Substitutions in a minibinder against a phage baseplate wedge protein

The target was a baseplate wedge protein from unclassified Caudoviricetes, possibly a single domain of it: MFERFFKMSLLNDTFDDSGYGHEDFKTVIEDHLPILSRADNIDQVINVAPIDAARWEYDFSGLLRFLGVQPQYHWATMRVNGLRSADEYRSDLIQIKIPSKEVIDRLYNYYNTVIRKSAG

The starting binder had 88 residues: SEALRAFLEELKEFQESFKKRVRRLLKRRLREQGVADFDDEDDDEELEAALESGAGGEENVQFLREAYQRMLEIKALMVAEFLEAMAQ

Here is the predicted structure of the unmutated complex.
């Protein structure tokens, strides 16, 4: 019964080195937030059981790990749900919008090919 | 029973995790208020001493009370869910 609280292995939550956490890319996400928030760019809306939501009060990143969202998508997912930091999460928010990974990845490719810093 | 022991450990882990979240949030609130800039390694005694000296005003003390009340409410929900599961 309580195994679902440990379903997400913390060892598997090790951050992939993807670059999605760079502040410059977070600016791209912010600039395109209306696009990410469109209904056709939301892959799913997860209805979280109230007790599961309550367990992650003040910790949206913990909730996202519990829901199986990979770390590189946490910032975009947080912003789509109206949060500016993980500690803003209040558990009365139980319908969690999961934005399209493909759209986020496309925005990252755009960042790398068009906006990227001049590199040596 | 083993189920009860596992549940009690889950409650303990939740409480410890929740307290860390509240501490982190309180430090951010104090930083944004311009009162103090605690790092992640500062202990709770420094944070509590700052609050007792009036740092950030009464609203931070009230936030802490509300956060601990919320923790108690969540623990009660976890207990209710456990008891319902054991009744099946």

The site centred on target residues Ile51 to Asp59 and Ser85 to Ser91. From binder helix 1, Glu10 and Phe14 met target Arg55, while Phe18, Val22 and Leu25 lay against target Tyr58. Binder Arg21 formed a salt bridge with target Asp59, and binder Arg28 with target Asp87. Binder helix 3 contributed Arg70, Ile74 and Glu81. All structures and outcomes were computed predictions, untested by experiment.

Each design was compared with the best so far, called the working design. Residues below belong to the binder unless assigned to the target.

Judged against the starting binder, Glu10Ala + Arg28Thr had a far looser predicted hold. It could not be placed reliably on the target. Losing the salt bridges to target Arg55 and Asp87 was a plausible cause, although their contributions were not separated.

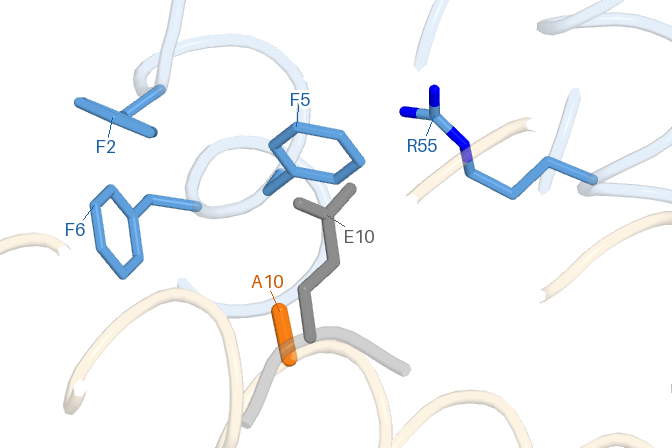
Glu10Ala with target Phe2, Phe5, Phe6 and Arg55; the old side chain is gray, the new orange and target residues blue. These views use one predicted model apiece and draw its polar contacts as dashes; the text counts only contacts that most of the models share.

Phe18Tyr + Gly57Ser was flagged as probably binding much more loosely. Phe18 had rested on target Glu57 and Tyr58, whereas tyrosine kept only the latter, and Ile74 gained contact with target Arg55. Loop position 57 had no steady contact either way, suggesting that the added hydroxyl at 18 fitted poorly.

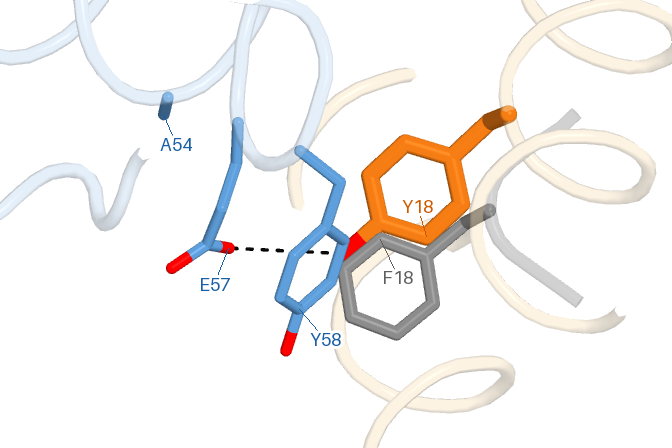
Phe18Tyr with target Ala54, Glu57 and Tyr58.

Within the binder, Arg70Gln + Met78Ile sharply decreased predicted affinity. Glutamine hydrogen-bonded to target Glu57 and Tyr58 but gave up arginine's salt bridge to target Glu57 and hydrogen bond to target Ser91. Ile78 settled against target Phe5 and Arg55, where methionine had made only glancing contacts. That packing apparently could not offset the losses, which included Arg21 leaving target Trp56 and Glu81 leaving target Ile51.

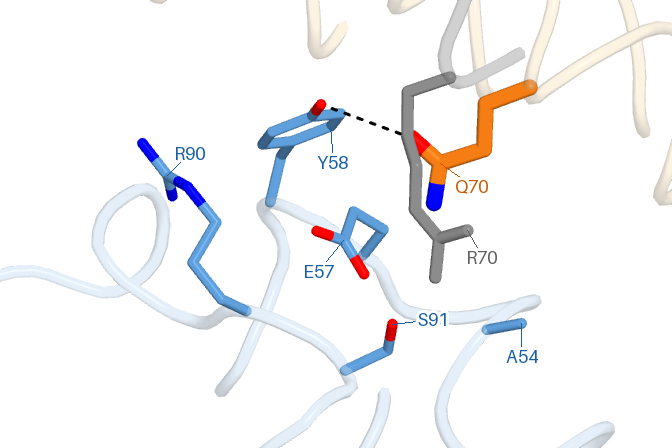
Arg70Gln with target Glu57, Tyr58, Arg90 and Ser91.

For Phe7His + Phe14Gln, the computed verdict was strongly destabilizing for binding, and no dependable pose emerged. Phe7 had made no steady contact, but Phe14 had covered target Arg55. An aromatic face can shelter an arginine side chain, which glutamine probably did less well.

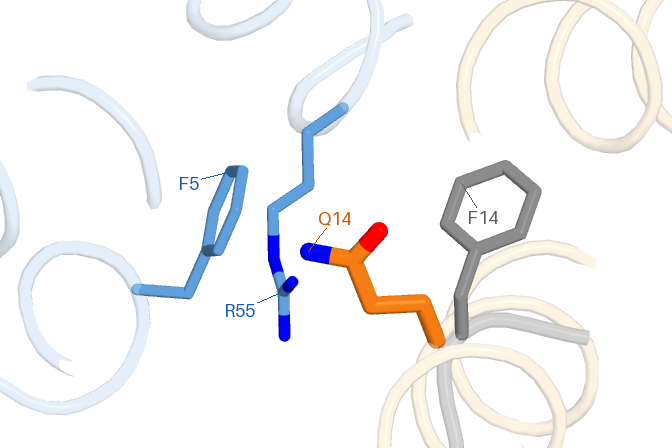
Phe14Gln overlaid on the earlier pose, with target Phe5 and Arg55.

With Glu10Arg + Glu81Pro present, the hold was expected to loosen greatly, and the binder's placement became uncertain. The glutamates had paired with target Arg55 and Arg4, respectively. Arginine could have turned attraction into repulsion, while proline removed a charge and may have distorted helix 3.

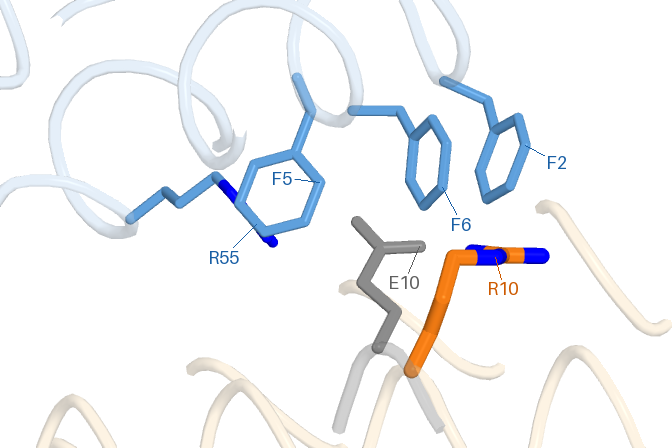
Glu10Arg with target Phe2, Phe5, Phe6 and Arg55.

For Glu13Gln + Leu25Ala, modelled binding was stronger than that of the working design. Leucine had touched target Tyr58 and Asp87, and alanine kept only the latter. The binder shifted, giving Arg28 packing and a salt bridge with target Glu88 and bringing Ala67 onto target Tyr58. The smaller side chain may have allowed this seating, although Gln13, which had no steady contact, could have contributed. Both substitutions were carried forward.

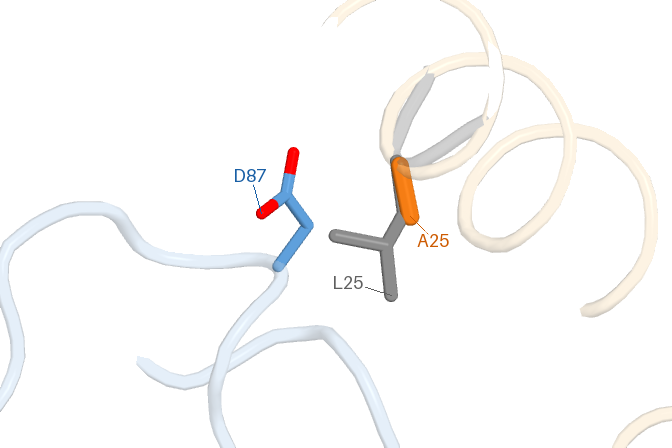
Leu25Ala with target Asp87, the old binder overlaid on the new pose.

Against this new working design, Leu51Ile + Leu77Gln had a much looser predicted hold, with no reliable pose. Leu51 in helix 2 had not engaged the target, whereas Leu77 had leaned on target Ile51. A polar amide was probably a poor partner for that hydrophobic side chain.

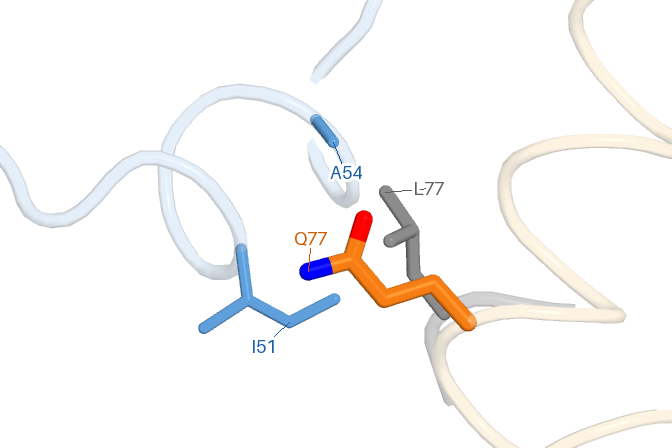
Leu77Gln overlaid on the earlier pose, with target Ile51 and Ala54.

Phe18Tyr + Leu77Gln was flagged as far looser in the prediction, and its position on the target was unresolved. Both substitutions added polarity to packing surfaces, one facing target Glu57 and Tyr58 and the other target Ile51. Either could have been responsible.

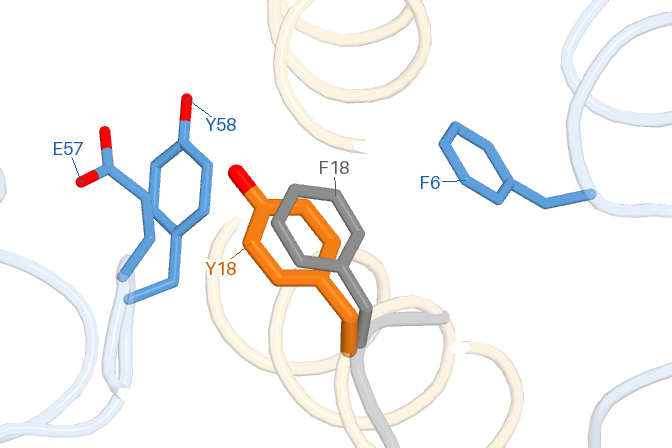
Phe18Tyr overlaid on the earlier pose, with target Phe6, Glu57 and Tyr58.

The Ala67Gly + Arg70Ala change greatly decreased computed affinity. Ala67 had touched target Tyr58, and Arg70 had held target Glu57 and Ser91. The binder adopted a different pose, with Gly67 grazing target Arg38 and Ala70 on target Ile35, suggesting that the lost side chains had helped locate helix 3.

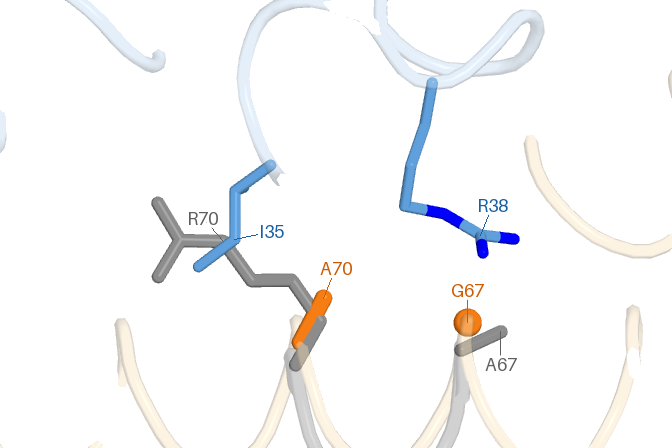
Ala67Gly + Arg70Ala with target Ile35 and Arg38.

The predicted verdict on Ala25Glu + Asp43Leu was strongly destabilizing for binding. Glu25 lost alanine's contact with target Asp87, plausibly through bulk and like-charge repulsion, while loop position 43 stayed out of contact. As the binder moved, Phe18 and Arg21 lost contacts with target Glu57, and Arg28 lost a hydrogen bond to target Ser85.

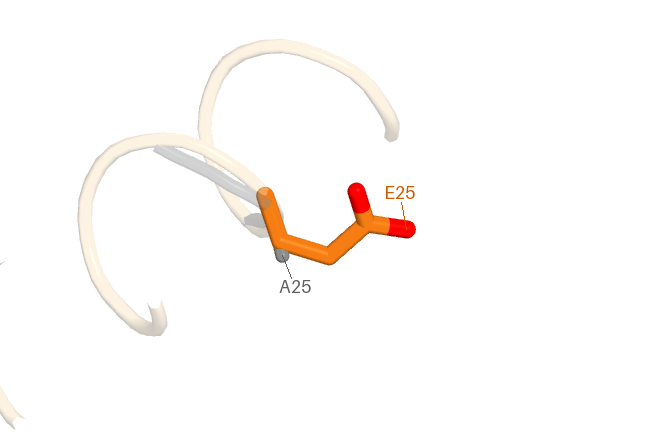
Ala25Glu, with no target residue close enough to draw.

With Arg24Leu + Glu41Val in place, the hold was predicted to loosen markedly. Position 24 only brushed target Asp87 before and after, and position 41 made no steady contact, so the effect seemed indirect. A shift brought Phe7 and Phe82 onto target Phe2 and Ala25 onto target Tyr58. It also broke Arg21's salt bridge to target Asp59 and cost packing on target Glu57 and Asp87.

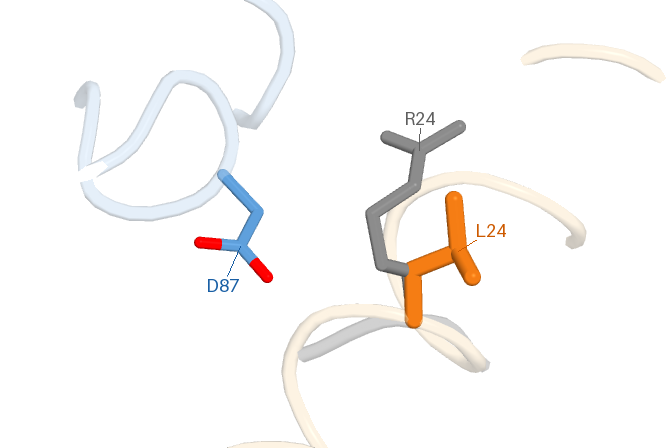
Arg24Leu with target Asp87.

For Asp40Leu + Glu41Lys, modelled binding was about on par with the working design, which was retained. Neither loop position engaged the target before or after. A shift put Arg28 against target Ser85 and Arg70 near the like charge of target Arg90.

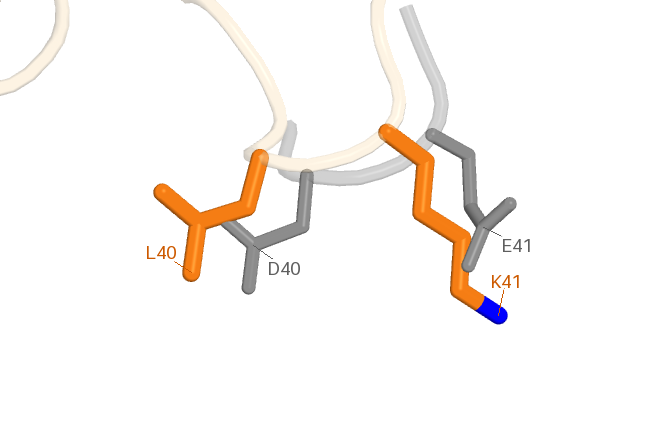
Asp40Leu + Glu41Lys, with no target residue within drawing range.

Compared with the working design, Arg23Phe + Ala25Tyr had a far looser computed hold and no trustworthy placement. Arg23 had made no steady contact. Tyrosine was probably too large for the space alanine occupied beside target Asp87.

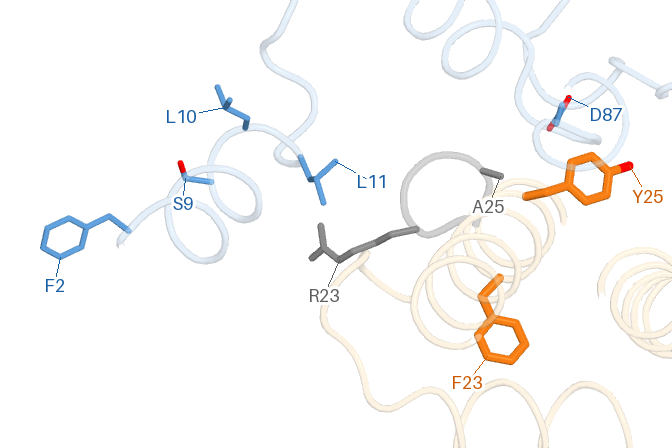
Arg23Phe + Ala25Tyr with target Phe2, Ser9, Leu10, Leu11 and Asp87.

Asp40Thr + Asp42Phe was predicted to be roughly indistinguishable from the working design and was not kept. Both loop positions remained clear of the target, although a shift cost Arg28 its packing on target Asp87. These acidic side chains appeared dispensable.

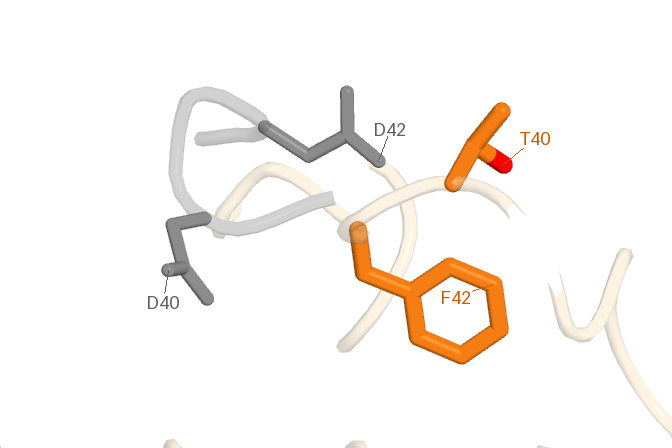
Asp40Thr + Asp42Phe, with no target residue near enough to show.

Within the binder, Lys20Leu + Glu41Asn increased predicted affinity. The pose shifted, but neither position made steady target contact before or after, so the contacts did not explain the gain. Both substitutions joined the working design.

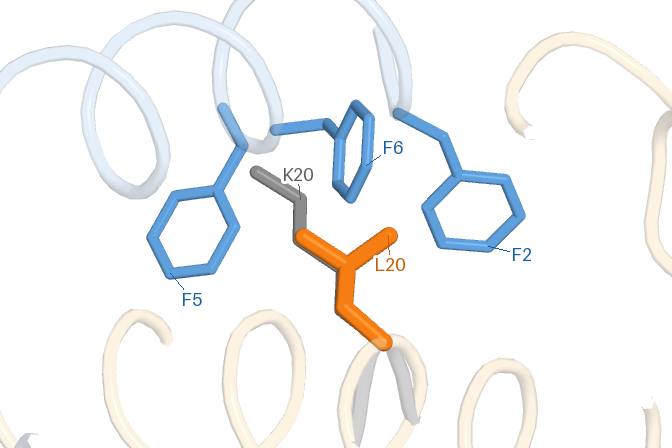
Lys20Leu with target Phe2, Phe5 and Phe6.

Phe18Ile + Leu20Trp was computed to be strongly destabilizing for binding. Isoleucine still reached target Glu57 and Tyr58, and Trp20 found no steady partner. In the shifted pose, Met78 left target Arg55 while Arg28 gained packing on target Ser85. A branched side chain may have replaced the flat ring poorly, though tryptophan could have shared the blame.

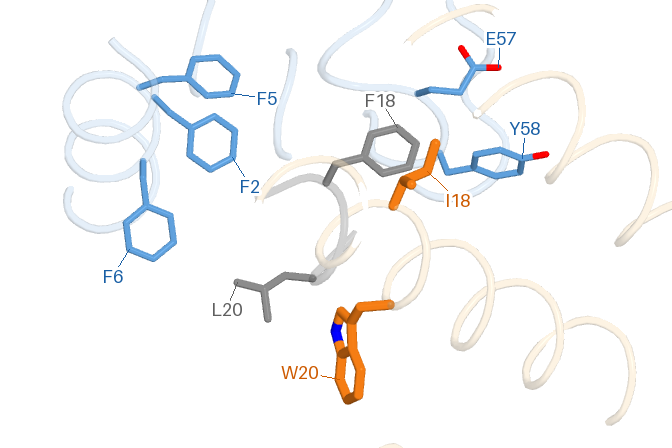
Phe18Ile + Leu20Trp with target Phe2, Phe5, Phe6, Glu57 and Tyr58.

With Phe18Tyr + Leu77Gln introduced into the updated working design, the hold was again expected to loosen greatly. No credible pose emerged, consistent with a preference for nonpolar groups at these contacts with target Tyr58 and Ile51.

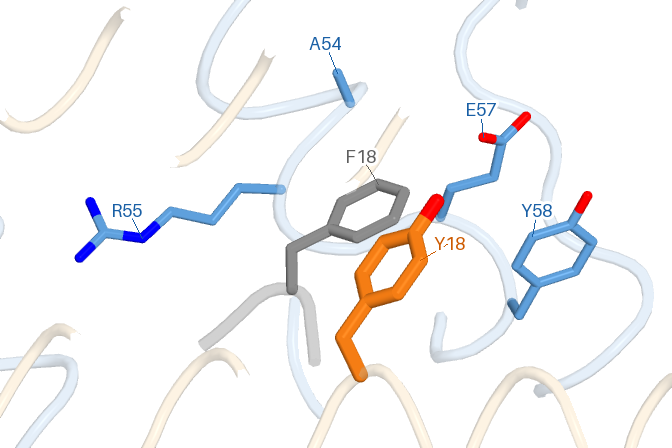
Phe18Tyr with target Ala54, Arg55, Glu57 and Tyr58.

For Arg24Gln + Ala25Leu, modelled binding was far weaker than that of the working design. Gln24 lost a marginal contact with target Asp87, and the restored leucine again touched target Tyr58 and Asp87. Arg28 lost its salt bridge to target Glu88, Ala67 left target Tyr58, and Arg70 lost packing on target Glu57. This reversal of the earlier gains suggested that a small residue at 25 enabled them.

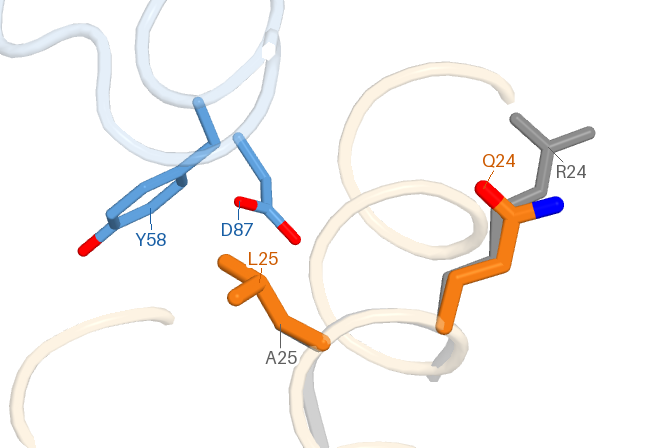
Arg24Gln + Ala25Leu with target Tyr58 and Asp87.

The best design overall, Glu13Gln + Lys20Leu + Leu25Ala + Glu41Asn, ranked above the start and had a confidently predicted interface: SEALRAFLEELKQFQESFKLRVRRALKRRLREQGVADFDDNDDDEELEAALESGAGGEENVQFLREAYQRMLEIKALMVAEFLEAMAQ

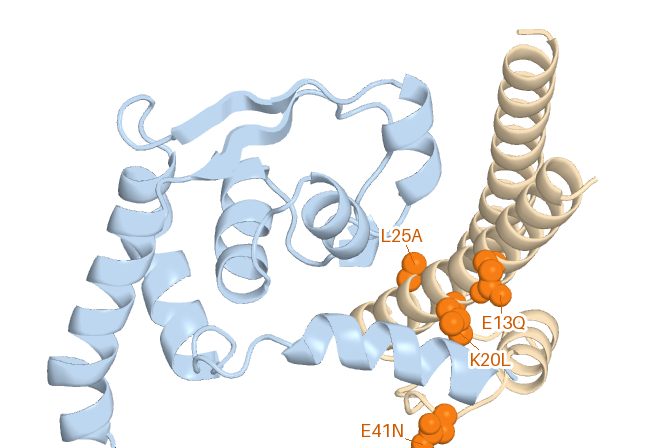
The final complex, with the target pale blue, the binder pale orange and substituted side chains as orange spheres.

The predictions favored arginines facing the target's acidic residues: Arg21 at target Asp59, Arg28 at target Asp87 and Glu88, and Arg70 at target Glu57. Arg21, never varied, also hydrogen-bonded to the backbone of target Arg55 and Glu57. Glu10 and Phe14 suited target Arg55, offering an opposite charge and an aromatic face. Nonpolar packing was favored from Phe18 onto target Glu57 and Tyr58, and from Leu77 onto target Ile51. Small alanine was preferred at 25, where it apparently let Arg28 and Ala67 reach their partners.

The predictions disfavored bulk or negative charge at 25, tyrosine or isoleucine at 18, glutamine at 14 or 77, and removal of the salt-bridging arginines. Loop positions 40 to 42 tolerated several substitutions, though not every design altered there held up. Because all substitutions came in pairs, these preferences for individual positions remained inferences.